The starting design is a 64-residue minibinder of two helices joined by a loop, set against a mostly helical face of the flagellar protein FlgG from Desulfovibrionales.

Target: MQPIFSVDAFRTSSLSQNITANNLANLNTDQFKAQRLDQETGPDGLGVRPAQVVTDTSPGPAIQRQELIENEQGQTEAREVTVEGSNTDIAKEITTMITDQAAMEANAEVVRTYDHLAGRIIDFLV

Starting design: SDLEEMVEEIGEMIKANLRIQKALLKQNPGEDPEYIRRLFEAIDKSARRLRKSLVEILRRREER

Co-folded model of the target and the binder:
Amino acid sequence: MQPIFSVDAFRTSSLSQNITANNLANLNTDQFKAQRLDQETGPDGLGVRPAQVVTDTSPGPAIQRQELIENEQGQTEAREVTVEGSNTDIAKEITTMITDQAAMEANAEVVRTYDHLAGRIIDFLV
Amino acid sequence: SDLEEMVEEIGEMIKANLRIQKALLKQNPGEDPEYIRRLFEAIDKSARRLRKSLVEILRRREER
């Protein structure tokens, strides 16, 4: 397997990891919609690459929050409001993060193997 | 080079994982904090070992 396909697969998983990190960073961001990376097979069925970023539009939970508002007298008071929370699924995101890191490690190992072989060839010729 | 970019990407992942760990421990009191801490320690250790290995390859290439 050529190392270029492993570099592409590594970068695809790295991008997926960044999207997962952003989803988890917005776990408490009201109205946040989690994203995922759809991946596609590379040329001739070799390797993987990014296809598109897709937003999960399913509704998040209803959450009660207190909001500071200014009343008709110009005074600040707290009022309870209902907002839609983030639709991020923590268990799914952690699973994706672990899977992405394992994929990055596997593909980096292929790159290391090719670099080692190149070093032996150079040493032999010298 | 591709290896330099891969090293940089792992570095950003390590930083992002630390932020995620802190957010989960602060914002999700229903999860066992010891489980979260041990999980992310293992993830961090693995990521740092991988990054170090790739950095060593880059140093060897510069010496050639």

In the first helix, binder D2 and E5 form salt bridges with target R11, while M6 and I10 cover target F10. The second helix runs along the target from M97 to D115, which pairs with binder R60 and R61. All structures and binding effects here come from computation rather than measurement. Each mutant alters the baseline, meaning the best binder so far.

## Mutant 1

What do N17R and L50I do? The mutant is predicted to bind more tightly and becomes the baseline. Binder N17 only grazes the target, whereas the longer arginine hydrogen-bonds to target Q17 and Q101 and rests on M97. Binder I50 keeps leucine's contacts with target E105 and A108, adding F10 and M104. Binder E9 also gains a salt bridge to target R11. Either mutation could be responsible.

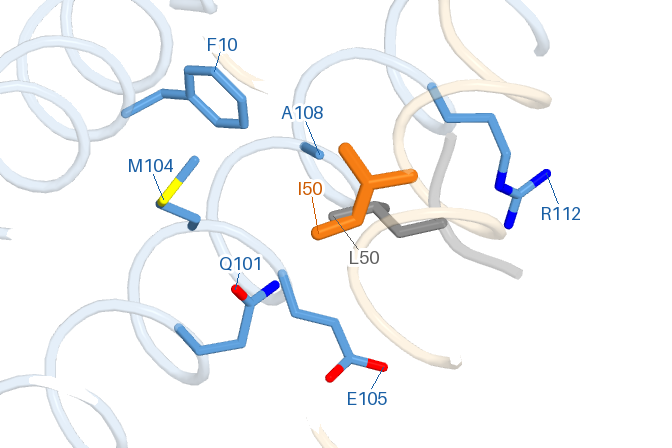
L50I near target F10, M104, E105 and A108, with the old side chain gray, the new one orange and target residues blue. Here and below, any dashes link polar atoms that lie close in one sampled model; the description keeps to bonds found in a majority of the models.

## Mutant 2

How do E9L and R60Y fare? Predicted affinity falls sharply, and the model cannot place the binder reliably. Binder E9 and R60 pair with target R11 and D115 respectively. Neither replacement is charged, so losing these salt bridges is a plausible cause.

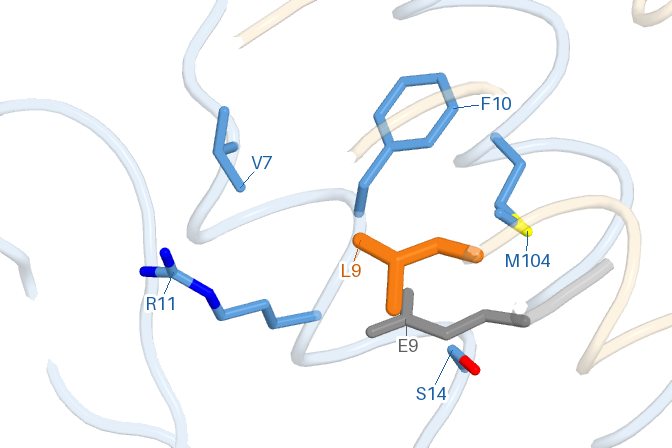
E9L near target F10, R11 and S14.

## Mutant 3

What follows from R17L with R61L? The mutant scores below the baseline. Leucine cannot make binder R17's hydrogen bonds to target Q17 and Q101, and it only brushes M97. Binder position 61 has no stable contact before or after, which points toward position 17.

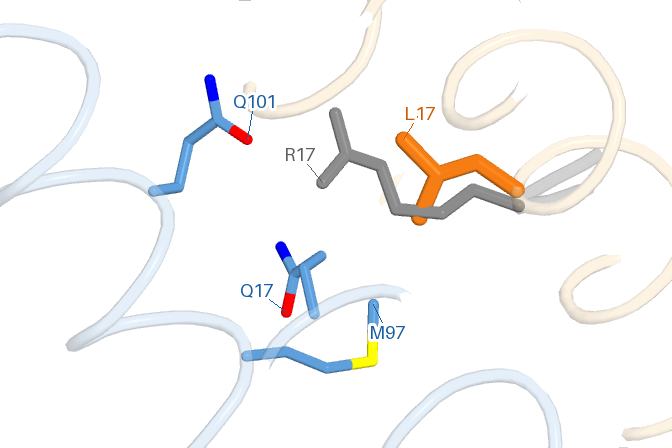
R17L beside target Q17, M97 and Q101.

## Mutant 4

Where do E9D and I10V leave the design? It comes out behind in the prediction. Binder D9 retains the salt bridge to target R11 and touches S14. At binder position 10, isoleucine meets target M104, while valine meets F10 instead. Binder D2 also loses its bridge to target R11, so the cost may be spread out.

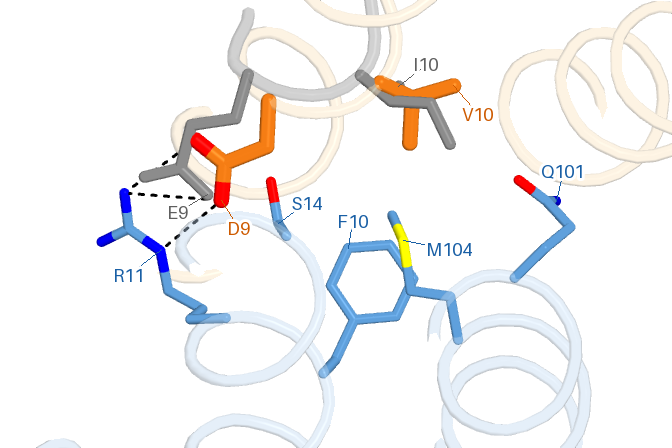
E9D and I10V near target F10, R11, S14 and M104.

## Mutant 5

What about D2K and E9G? This mutant is far less likely to bind, by the model, and has no dependable pose. Both original acids pair with target R11. Lysine probably repels that arginine, while glycine removes a side chain and tends to destabilize helices.

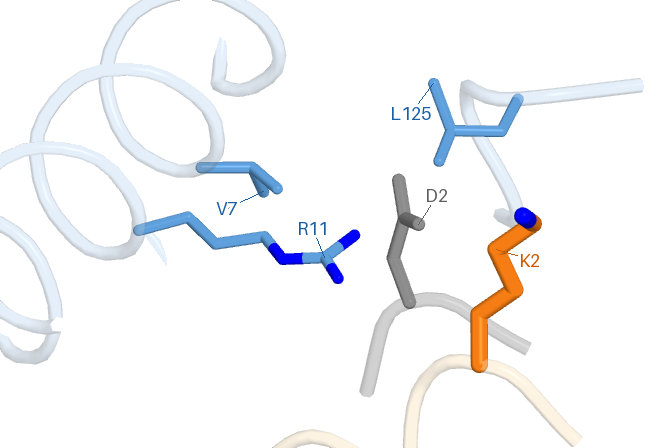
D2K, overlaid on the baseline's pose, near target V7, R11 and L125.

## Mutant 6

How do S53M and I57M compare? Predicted affinity rises, and both mutations are carried forward. Binder S53 hardly reaches target R112, but methionine lies against A108, E109 and R112. Binder M57 keeps isoleucine's contacts with target R112 and D115 and adds V111. Long, flexible side chains seem to fill this stretch well, covering small nonpolar residues and the carbon stems of charged ones.

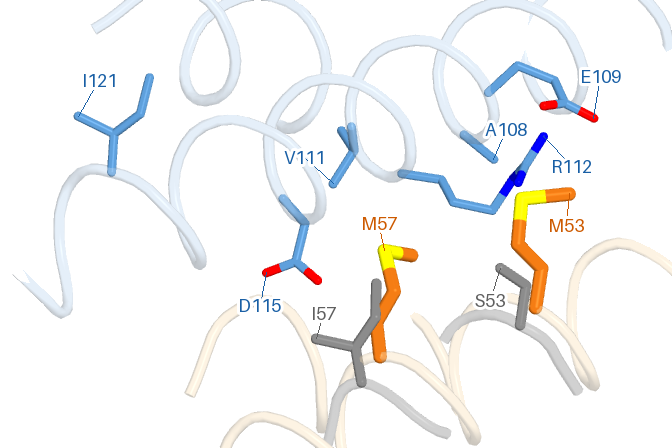
S53M and I57M against target A108, E109, V111, R112 and D115.

## Mutant 7

What happens with E12S and I20A? The mutant scores above the baseline and replaces it. Binder E12 has no lasting contact, whereas serine hydrogen-bonds to target N18. Binder A20 touches target A21 and L24 just as isoleucine does, suggesting that bulk is unnecessary there. Other contacts come and go, so neither mutation can take sole credit.

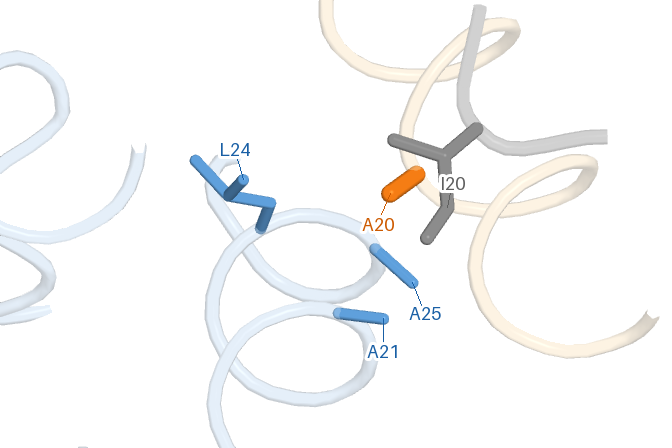
I20A facing target A21, L24 and A25.

## Mutant 8

What is the effect of Y35A and S46D? The mutant is predicted to bind much more weakly, with no trustworthy pose. Binder Y35 only skims target I94 and I98, but S46 hydrogen-bonds to target Q101 and E105. Aspartate would put a negative charge beside that glutamate, a likely source of repulsion.

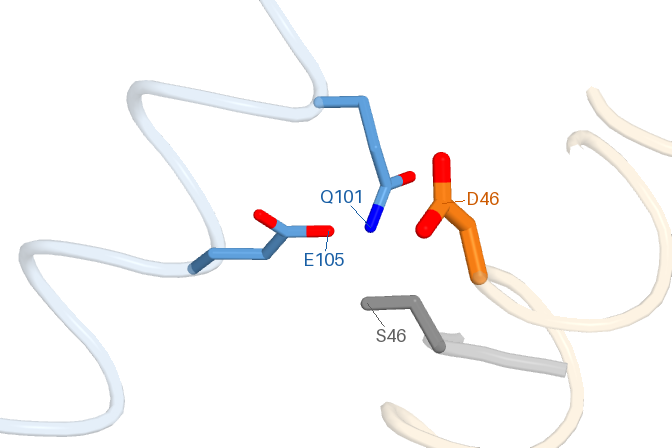
S46D, overlaid on the baseline's pose, beside target Q101 and E105.

## Mutant 9

And if S46D is paired with A23S? The result falls far behind in the prediction, again without a reliable pose. Serine adds polarity where binder A23 rests on target A25 and L27. Still, S46D is common to this mutant and the previous one, making it the stronger suspect.

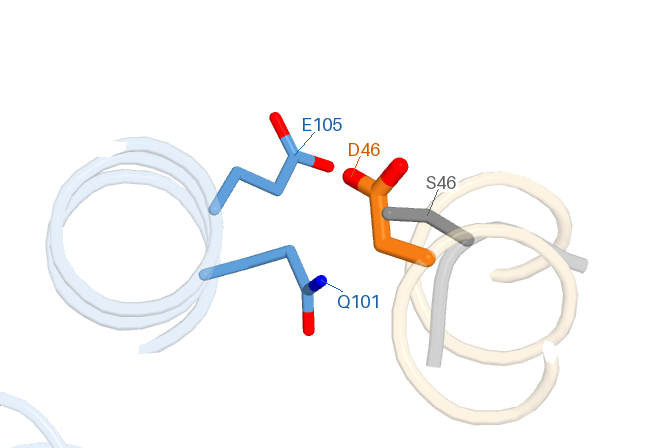
S46D near target Q101 and E105, with the mutant superimposed on the baseline's pose.

## Mutant 10

What do E9D and M13V yield? Predicted affinity is about unchanged, and the baseline stays. Binder D9 preserves the salt bridge to target R11. Binder V13 keeps methionine's contact with target Q17 and trades M104 for S14. Since aspartate is tolerated here, I10V looks the likelier cost in mutant 4, though the baselines differ.

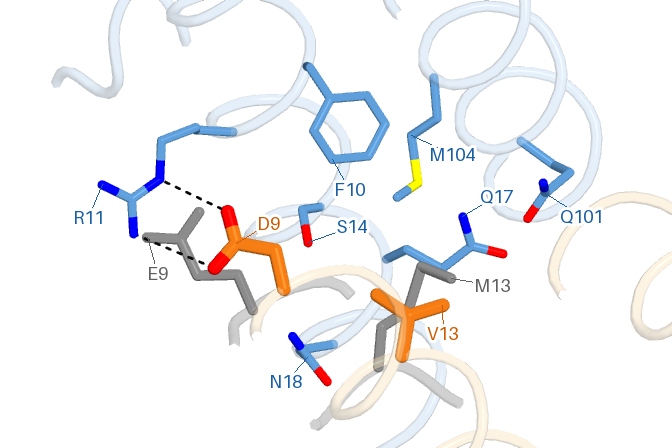
E9D and M13V near target R11, S14, Q17 and M104.

## Mutant 11

How does the binder respond to M6Q and Q27R? It scores far below the baseline. Binder Q6 still meets target F10 and R11 but loses methionine's contact with V7. Binder R27 gains a hydrogen bond to the backbone of target L27, where glutamine has no firm contact. A polar amide on the nonpolar V7 and F10 patch plausibly outweighs that gain.

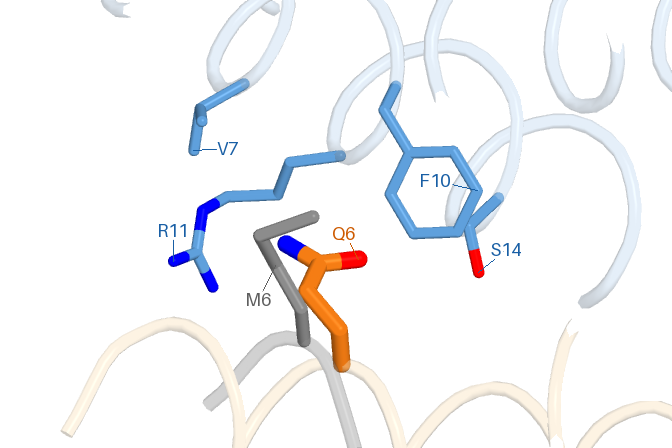
M6Q against target V7, F10 and R11.

## Mutant 12

What comes of M6I with E9I? Predicted affinity falls. Binder I6 still covers target V7 and F10 but loses R11. Binder I9 gives up the salt bridge to target R11 and scarcely touches it or S14. This fits a preference for an acid at position 9, although M6I may contribute.

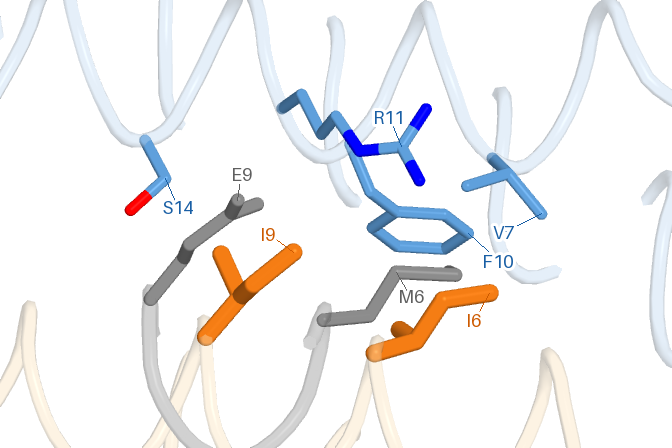
M6I and E9I near target V7, F10, R11 and S14.

## Mutant 13

Do A23K and L24Y make a difference? The mutant scores about level with the baseline and is not kept. Binder K23 loses alanine's contact with target L27 but hydrogen-bonds to the backbone of A25. Tyrosine at binder position 24 covers target L24, L27 and I90, as leucine does. Binder S12 loses its bond to target N18, so that bond may be dispensable.

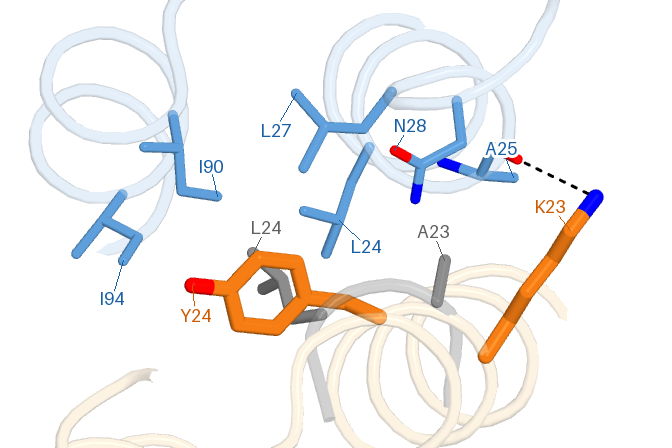
A23K and L24Y near target L24, A25, L27 and I90.

## Mutant 14

How do R19Y and M57E turn out? The mutant is less likely to bind, by the model. Binder position 19 only grazes the target with either residue. Binder E57 gives up methionine's packing on target V111 and D115 and brings a like charge close to D115, which probably explains the decline.

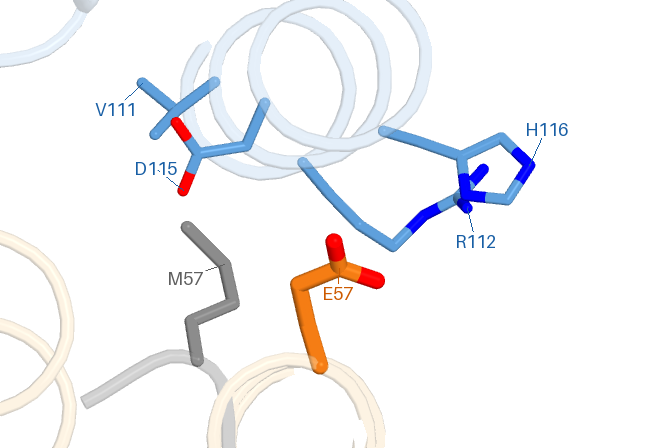
M57E near target V111, R112 and D115.

## Mutant 15

What results from I10T and L24K? Predicted affinity drops steeply, and the binder shifts position. Binder T10 loses target M104 and hardly meets F10. Binder K24 loses target L24 and only brushes L27 and I90. Both mutations put polar groups on nonpolar patches, plausibly loosening the first helix at both places.

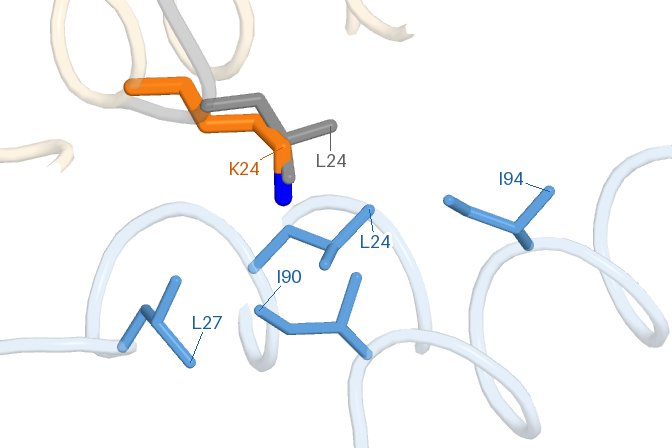
L24K facing target L24, L27 and I90.

## Mutant 16

Where do E5N and F40M land? The mutant is predicted to bind more weakly. Binder N5 still touches target R11 but lacks the charge for a salt bridge. Binder M40 rests on target M97, as phenylalanine does. The lost charge is the more visible explanation, though losing the ring may also matter.

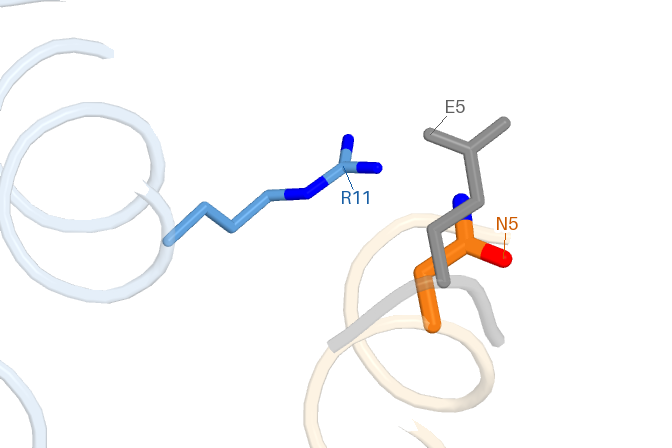
E5N beside target R11.

## Mutant 17

What do M13I and N28E change? The mutant comes out roughly even in the prediction, so the baseline stands. Binder I13 keeps methionine's contacts with target Q17 and M104 and adds S14. In the binder's loop, N28 only skims target I90, and glutamate finds no regular partner.

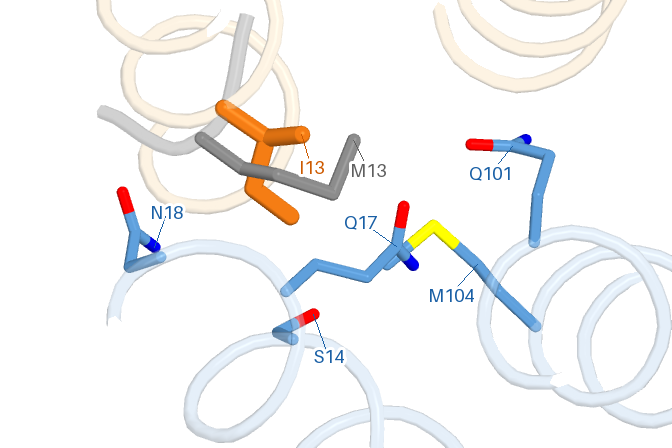
M13I near target S14, Q17 and M104.

## What this target wants

The best design is mutant 7, carrying E12S, N17R, I20A, L50I, S53M and I57M. It scores far above the start, and its modelled interface is confident.

Final design: SDLEEMVEEIGSMIKARLRAQKALLKQNPGEDPEYIRRLFEAIDKSARRIRKMLVEMLRRREER

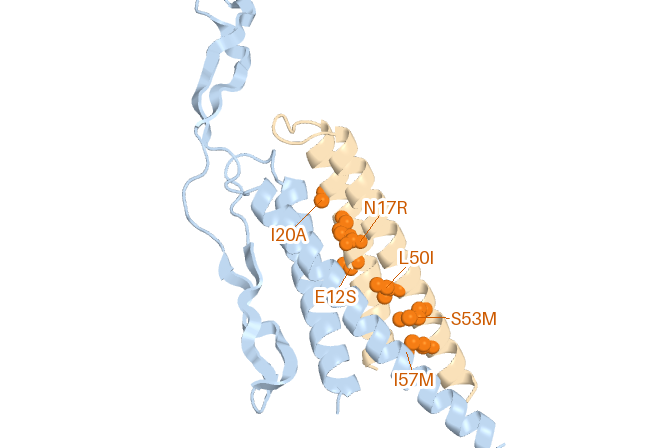
The final complex, with the target pale blue, the binder pale orange and side chains that differ from the start as orange spheres.

Mutations came in pairs, so preferences at single positions are inferences. The predictions favor acids at binder positions 2, 5 and 9 around target R11, and retain arginines at 60 and 61 opposite target D115.

They favor nonpolar side chains at binder positions 6, 10 and 50 around target F10, and leucine or tyrosine at 24 against target L24, L27 and I90. Methionines at binder 53 and 57 suit the target stretch from A108 to D115. Binder position 13 tolerates methionine, valine or isoleucine, and alanine suffices at 20.

For hydrogen bonds, the predictions favor binder R17 reaching target Q17 and Q101, and binder S46 meeting target Q101 and E105. Binder S12 adds a less consistent bond to target N18.

The changes to avoid, by the model, are acids at binder 46 or 57, where they approach target acids; loss of negative charge around target R11; and glutamine, threonine or lysine replacing the nonpolar residues at binder 6, 10 and 24 respectively.